Mutating a nanobody against an Actinomyces GAD-like protein

The target is a GAD-like domain-containing protein from Actinomyces, possibly just one domain of it.

Target sequence: FGFDGFGQGRSWITDPVEWAPVVDAWLEGIDLPFPPQRWHCIARTTLGTMRLWGEISGPALDIDVIDGAIYPNASEAEDMTDPVVRERSGCINFTDPLEDLDDDEVTGRPLAVEGIERLGVPGADEVLGFVPPLSFGGQVSADRLSVQKAVPYLVGLAQSTPRYLGMDFMAAWGGA

The binder is a nanobody, a single antibody domain with binding loops called CDR1, CDR2 and CDR3.

Starting nanobody: EVQLVESGGGLVQAGGSLRLSCVASGIALSTYRQAWYRQPPGNERDWVATINGERTRYADSVKGRFTVSRDNAKNTLYLQMNSLEPEDTATYYCWDKFTKIWGQGTLVTVSS

Modelled complex:
Amino acid sequence: FGFDGFGQGRSWITDPVEWAPVVDAWLEGIDLPFPPQRWHCIARTTLGTMRLWGEISGPALDIDVIDGAIYPNASEAEDMTDPVVRERSGCINFTDPLEDLDDDEVTGRPLAVEGIERLGVPGADEVLGFVPPLSFGGQVSADRLSVQKAVPYLVGLAQSTPRYLGMDFMAAWGGA
Amino acid sequence: EVQLVESGGGLVQAGGSLRLSCVASGIALSTYRQAWYRQPPGNERDWVATINGERTRYADSVKGRFTVSRDNAKNTLYLQMNSLEPEDTATYYCWDKFTKIWGQGTLVTVSS
């Protein structure tokens, strides 16, 4: 689960037990459009974007830690009500790549790609993160990234970043 | 088809104000990150302002003078530009993070 394909960032399968504090911190205070349930981080990217698996709803949440946005996908949760789809989705969820979507505001190039060029590929317990966090101001630029220990960095980031429930991923395409 | 269409540019005297609009179709802007960029004549494109949910960020050169906002009911992004300076002369573009779509731009010329 490294960089795969031109222009895409890298993703890692995550240990849900190790990452539980991150999930708790990022979902704290967020009124999700799903039944109450436990959520587990099952994948993350170079910049720390995460895919979460709900015990009822399956892979129905992505978290963009750069923007502080938590994106539900109700169509994924609806698929989980079909027992056949529920079992298959646990096996095939990784066919939809989890991506770092940010471009560098100075260069216009993919931020994760530039981060890796400057800092190297982060290890399995590391992410590339802004220090200080973007909530303190400044541009989204690879010059401001550093290698960080993933779990403690992302827990701290949740506390310093305003977090939002985003529009359902599929609903956005039918807008305006 | 997803489109972003900027308008509101024009010629303005230094110290004046303009409001730019970016109307989106084919995608809802409401909770995703959008940004304004500008490209001065003969120069590279520069970041100006970002809106992400209700949070906004600004380049140092425009902070305090420009305000980005969004009207979700109209699916429209705005850039209010006050106290304009000749250095603000540029083509202004809106951009959506989710689709990576750019608008075609609207020219702002600030005369001294």

Numbering is sequential along each chain, with no antibody scheme. The target's site includes an acidic patch (Asp64, Asp67, Asp102, Asp103, Glu105) and a largely nonpolar stretch running from Pro162 to Trp173. All structures and binding outcomes here come from a prediction model, not from measurement. Each round mutates the running best, initially the starting nanobody, and is judged against it.

1. What happens when CDR2's Arg55 goes to Ile and Arg57 to Lys? Arg55 rests on the target's Ser135 and Pro162, while Arg57 forms a salt bridge with Glu105 and hydrogen-bonds to the Gly138 backbone. The modelled interface deteriorates, and no reliable pose emerges. Lysine keeps the charge but may lack arginine's reach, though either mutation could be responsible.

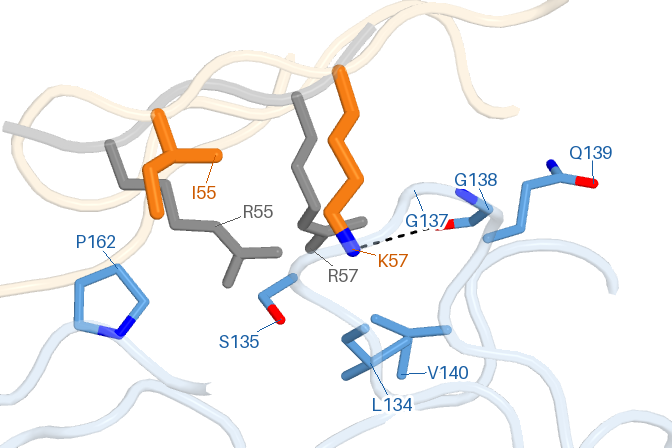
Arg55 to Ile and Arg57 to Lys near target Ser135, Gly138 and Pro162, with old side chains gray, new ones orange and target residues blue. Throughout, dashed lines are the polar contacts of just the one model drawn; only those that persist from model to model count as bonds in the text.

2. How does Phe98 to Gln fare in CDR3? The ring lies against the target's Phe169 and Trp173. The predicted effect is negative, and the binder's placement becomes uncertain. A polar amide is probably a poor partner for these aromatic rings.

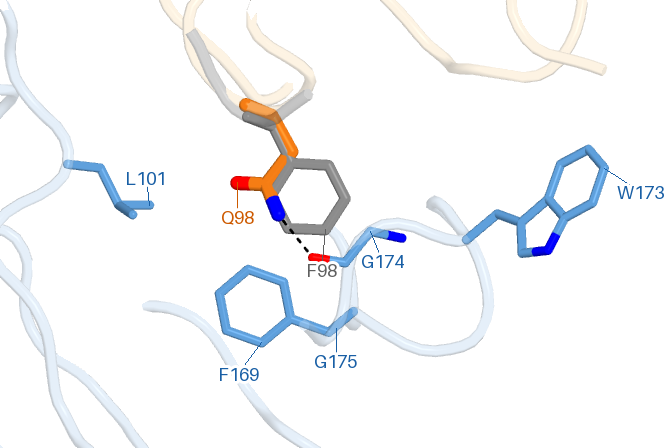
Phe98 to Gln near target Phe169 and Trp173.

3. What about Phe98 to Asp together with Tyr32 to Phe in CDR1? Phe98 meets the target's aromatic rings, and Tyr32 touches its Tyr71 and Ala172. The pair is predicted to be severely damaging, leaving no dependable pose. A charge in nonpolar surroundings is a likely cost, but the lost hydroxyl may also matter.

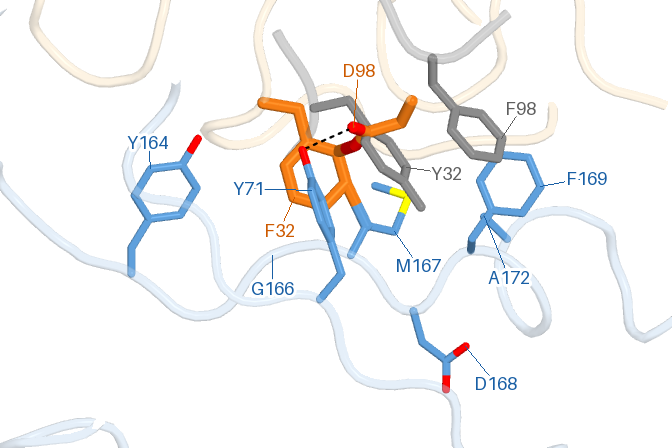
Tyr32 to Phe and Phe98 to Asp near target Tyr71, Phe169 and Ala172.

4. What follows from Thr31 to Tyr in CDR1 and Glu54 to Ile in CDR2? Thr31 touches the target's Met167 and hydrogen-bonds to its backbone, whereas Glu54 has no lasting partner. The modelled interface is about as good as before. Tyr31 lies against Gly166 and Met167, its backbone bonding to Tyr164, and Ile54 meets Pro162 and Tyr164. These gains may be offset as the binder's Asn52 and Arg55 lose packing.

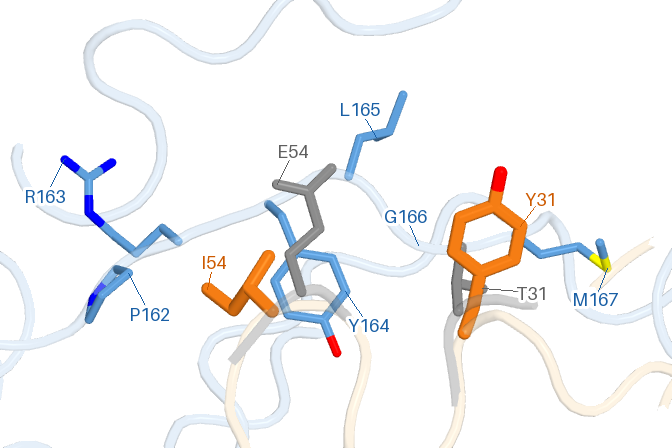
Thr31 to Tyr and Glu54 to Ile near target Pro162, Tyr164 and Met167.

5. How do Ile27 to Asn in CDR1 and Asn52 to Lys in CDR2 turn out? Ile27 contacts the target's Ala172, and Asn52 sits against Asp67, hydrogen-bonding to its backbone. The predicted effect is strongly negative, with no settled pose. Lysine may fit poorly despite the nearby acid, or position 27 may need a nonpolar residue.

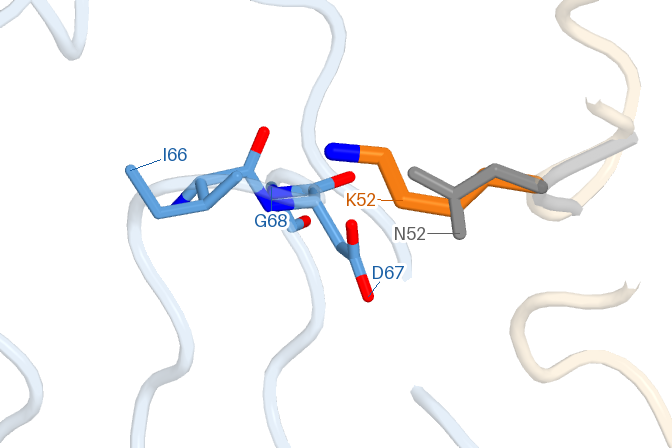
Asn52 to Lys, overlaid on the earlier pose, near target Ile66 and Asp67.

6. And if Ile27 goes to Val, with Glu54 to Ile? Ile27 leans on the target's Ala172, while Glu54 holds nothing steadily. The pair is predicted to be tolerated, with no real gain. Val27 only grazes Ala172, and Ile54 again finds Pro162 and Tyr164. The binder's Lys100 gains a bond to the target's Leu101 backbone, but Asn52 loses its packing against Asp67, so the changes may cancel.

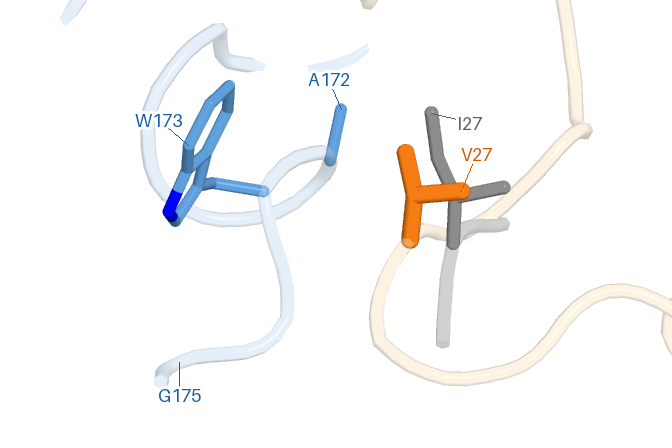
Ile27 to Val near target Ala172 and Trp173.

7. What comes of Arg33 to Tyr in CDR1 plus Asn52 to Ser? Both old residues touch the target's Asp67, and Arg33 forms salt bridges with it and Asp102. The modelled interface deteriorates and the pose is unresolved. Removing a positive charge from this acidic patch is a plausible cause, though serine's shorter reach could contribute.

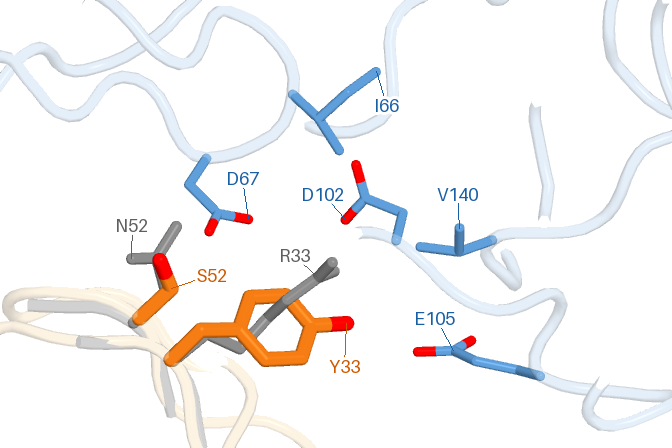
Arg33 to Tyr and Asn52 to Ser, overlaid on the earlier pose, near target Asp67 and Asp102.

8. What does Ile27 to Val do alongside Arg55 to Ser? The old side chains touch the target's Ala172 and its Ser135 and Pro162, respectively. The predicted effect is neutral. Val27 brushes Ala172 and Ala176, and Ser55 has no stable contact. The binder's Lys100 again bonds to the target's Leu101 backbone, while framework Trp47 loses its hydrogen bond to the target's Glu105. Arg55 seems dispensable, which points toward Arg57 in round 1.

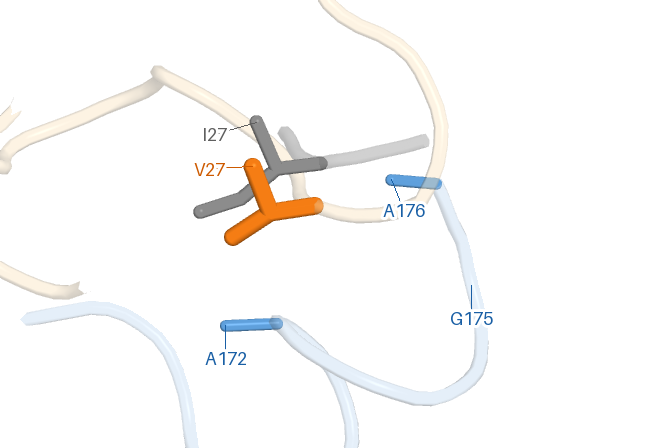
Ile27 to Val near target Ala172 and Ala176.

9. What is the result of Thr31 to Leu with Arg33 to Phe? Thr31 bonds to the target's Met167 backbone, and Arg33 pairs with Asp67 and Asp102. The modelled interface deteriorates sharply, and no trustworthy pose remains. Neither new side chain can form a hydrogen bond or salt bridge, which probably matters, although their shares cannot be separated.

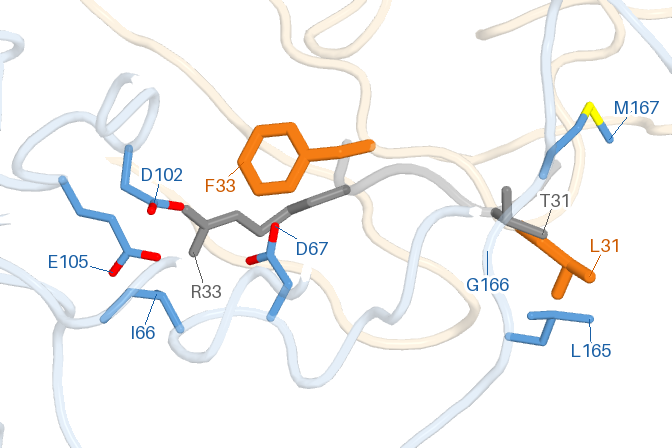
Thr31 to Leu and Arg33 to Phe near target Asp67, Asp102 and Met167.

10. Where do Ser30 to Gly in CDR1 and Phe98 to Ile lead? Ser30 skims the target's Met167, and Phe98 lies on Phe169 and Trp173. The pair is predicted to be advantageous and becomes the running best. Gly30 still skims Met167, and Ile98 only lightly meets Leu101 and Trp173. Elsewhere, binder Ile27 gains target Trp173, Tyr32 gains Met167 and Lys100 bonds to the Leu101 backbone, while Arg55 leaves Pro162. The loops may settle better, but neither mutation can be credited alone.

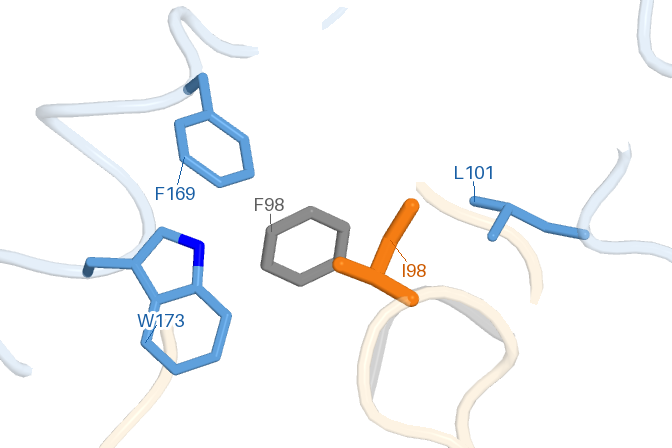
Phe98 to Ile near target Leu101, Phe169 and Trp173.

11. What about Thr31 to Val and Arg33 to Lys? Thr31 now hydrogen-bonds with the target's Tyr164 as well as the Met167 backbone, and Arg33 still pairs with Asp67 and Asp102. The predicted effect is negative. Lys33 preserves the salt bridges, but Val31 loses its bonds and hardly reaches Met167. The missing hydroxyl is the likelier cause, despite a new bond from binder Asn52 to target Tyr164.

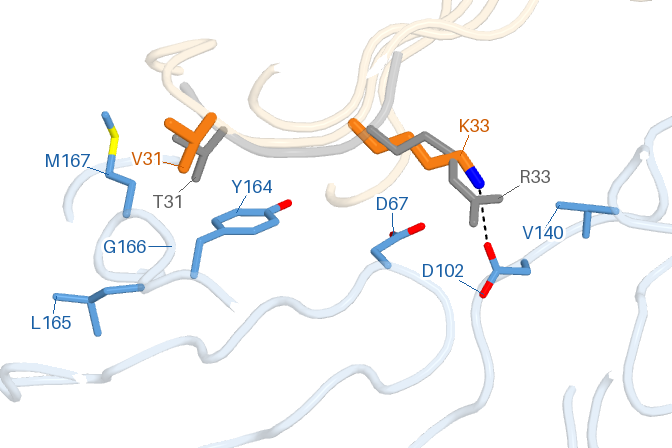
Thr31 to Val and Arg33 to Lys near target Asp67, Asp102, Tyr164 and Met167.

12. How does the design respond to Ala28 to Met in CDR1 and Lys100 to Tyr in CDR3? Ala28 touches the target's Met167 and Ala172, bonding to the latter backbone to backbone. Lys100 holds Leu101 and forms a salt bridge with Asp103. The modelled interface deteriorates. Met28 keeps the backbone bond but loses packing on Ala172, and Tyr100 keeps Leu101 but gives up the salt bridge. Either loss could explain it.

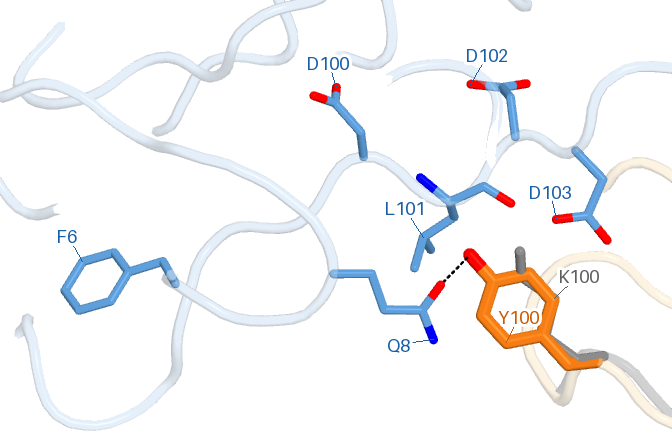
Lys100 to Tyr near target Leu101 and Asp103.

13. What if Lys100 goes to Phe, with Gly26 to Tyr in CDR1? Lys100 engages the target's Leu101 and Asp103, while Gly26 just brushes Ala172 and Trp173. The combination is predicted to be very damaging, and no clear pose is found. The charge is gone again, and replacing glycine may also strain the loop.

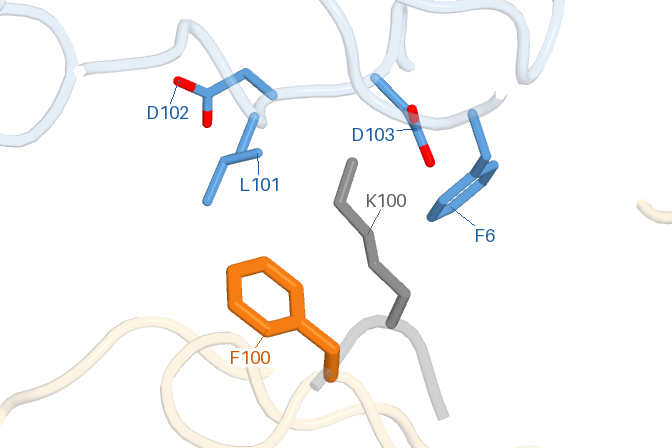
Lys100 to Phe near target Leu101 and Asp103.

14. And Lys100 to Met, paired with Trp95 to Asn in CDR3? Both old residues lie by the target's Asp103, though Trp95 makes only slight contact. The predicted effect is heavily negative, with the pose in doubt. Methionine offers length without charge, and the tryptophan may have been supporting the binder's own loop.

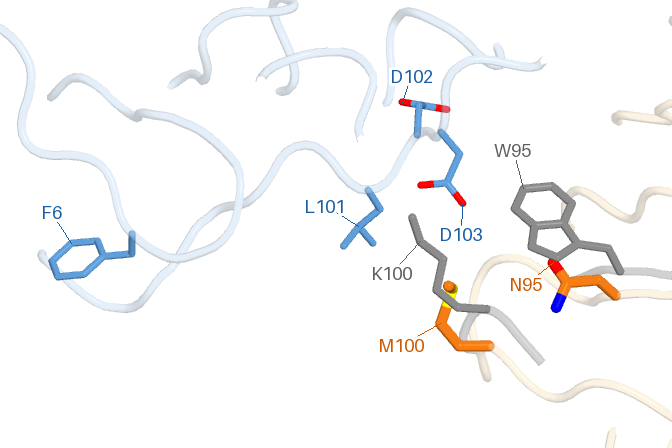
Trp95 to Asn and Lys100 to Met near target Leu101 and Asp103.

15. What does Thr31 to Asn do by itself? Thr31 touches the target's Tyr164 and hydrogen-bonds with it and the Met167 backbone. The modelled interface improves greatly, making this the running best. Asn31 rests on Tyr164 and Gly166 and bonds to the backbones of Leu165 and Met167, while binder Ile98 picks up target Phe169. An amide can both donate and accept hydrogen bonds, which probably suits this exposed backbone.

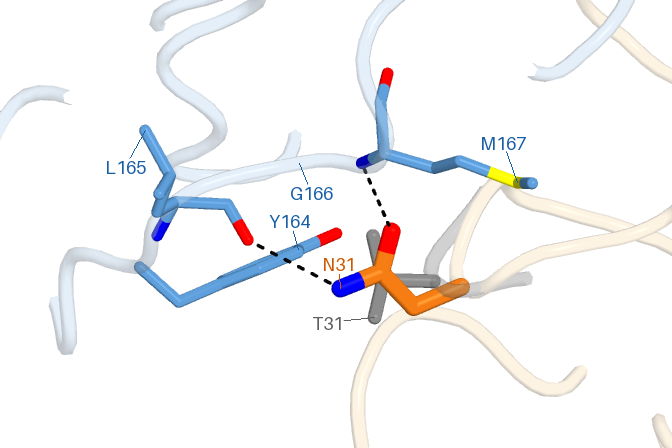
Thr31 to Asn near target Tyr164, Leu165, Gly166 and Met167.

16. What becomes of Tyr32 to Leu with Arg55 to Lys? Tyr32 now contacts the target's Tyr71, Met167, Phe169 and Ala172 and bonds to the Met167 backbone; Arg55 bonds to the Asp67 backbone. The pair is predicted to be highly damaging. Leu32 retains only packing on Tyr71 and Met167, Lys55 merely grazes Ser135, and binder Lys97 loses packing against target Asp102. Since Arg55 was replaceable earlier, the tyrosine is probably the greater loss.

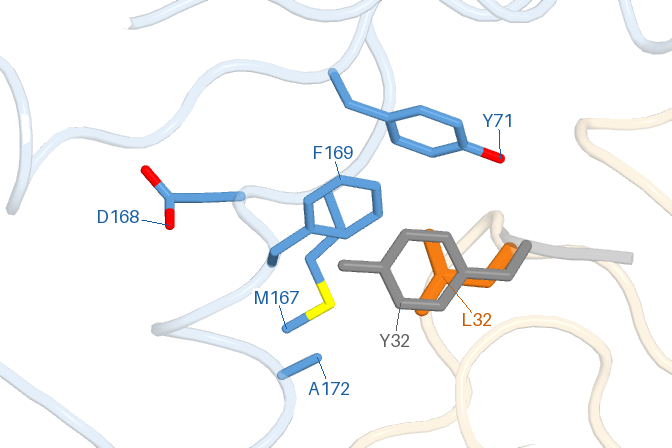
Tyr32 to Leu near target Tyr71, Met167, Phe169 and Ala172.

17. How do Gly53 to Asn in CDR2 and Thr99 to His in CDR3 fare? Gly53's backbone bonds to the target's Tyr164, and Thr99 touches Trp173. The predicted effect is positive, and both join the running best. Asn53 lies against Tyr164, while His99 meets Ala172 and Trp173 and bonds to the Ala172 backbone. Binder Asn52 gains a bond to target Tyr164, Tyr32 trades Phe169 for Ala69 and Gly166, and Ile27 loses its packing. The added contacts plausibly outweigh the losses, though neither mutation is tested alone.

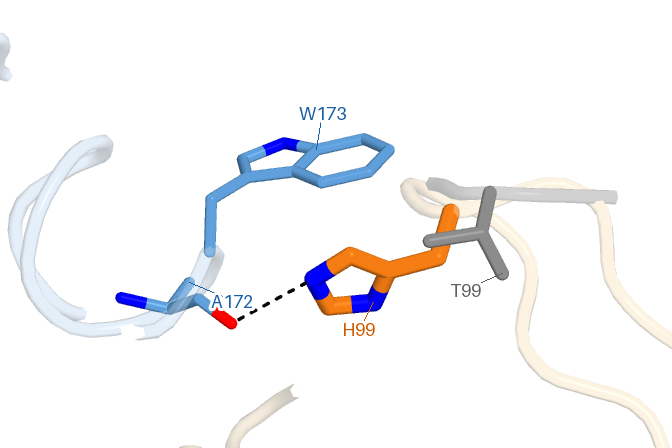
Thr99 to His near target Ala172 and Trp173.

18. What is the effect of Asn52 to Arg? Asn52 touches the target's Asp67 and Tyr164, hydrogen-bonding to the former's backbone and to the latter. The modelled interface deteriorates badly, so the running best stands. Arg52 keeps the backbone bond and adds a salt bridge with Asp67, but abandons Tyr164. Binder Tyr32 shifts, and His99 loses its bond to target Ala172. The long side chain seems to unsettle the wider fit, which extra salt bridges do not repay.

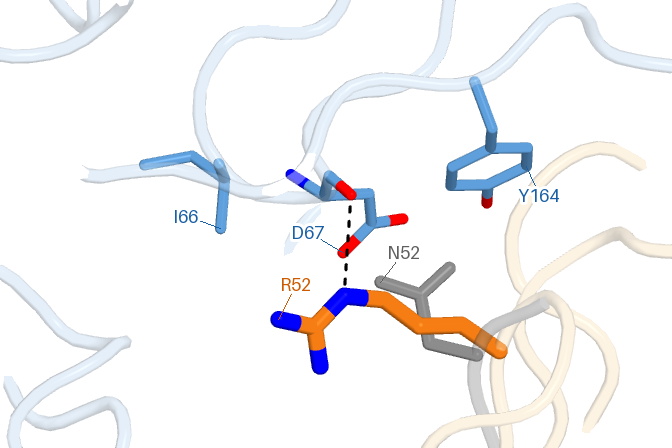
Asn52 to Arg near target Asp67 and Tyr164.

The best design overall comes from round 17 and carries Ser30 to Gly, Thr31 to Asn, Gly53 to Asn, Phe98 to Ile and Thr99 to His. Its interface is confidently modelled and predicted to be far better than the starting one.

Final nanobody: EVQLVESGGGLVQAGGSLRLSCVASGIALGNYRQAWYRQPPGNERDWVATINNERTRYADSVKGRFTVSRDNAKNTLYLQMNSLEPEDTATYYCWDKIHKIWGQGTLVTVSS

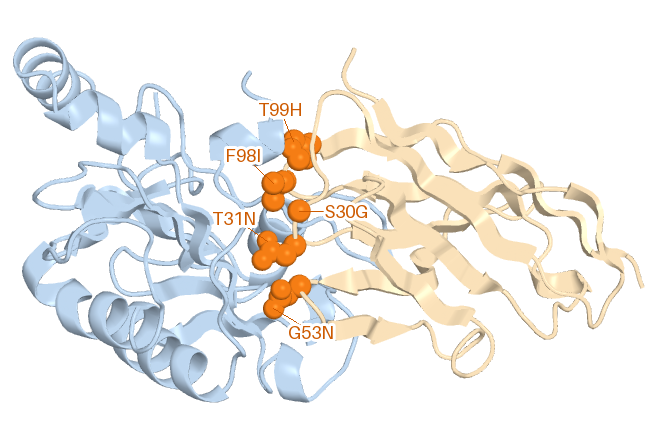
The final complex, with the target pale blue, the binder pale orange and the side chains that differ from the start as orange spheres.

What, then, does this target want? At its acidic patch, the predictions favor positive binder residues: Arg33 facing Asp67 and Asp102, Arg57 facing Glu105, and Lys97, never mutated here, facing Asp64, Asp67 and Asp102. They also favor keeping Lys100, although its salt bridge is absent from the final model and it was only replaced alongside other mutations.

Along the target's Tyr164 to Trp173, they favor close packing combined with backbone hydrogen bonds. The clearest case is the binder's Asn31, supported by Ala28, Tyr32 and His99. Asn52 and Asn53 suit the target's Tyr164, and position 98 appears to need a nonpolar side chain, though not necessarily a ring. Binder positions 27, 54 and 55 allow some variation.

The predictions argue against polar or acidic residues at binder position 98, aliphatic ones at 31, removing the charge at 33 or 100, and replacing Tyr32. They also disfavor long basic side chains at 52, even with an acid within reach.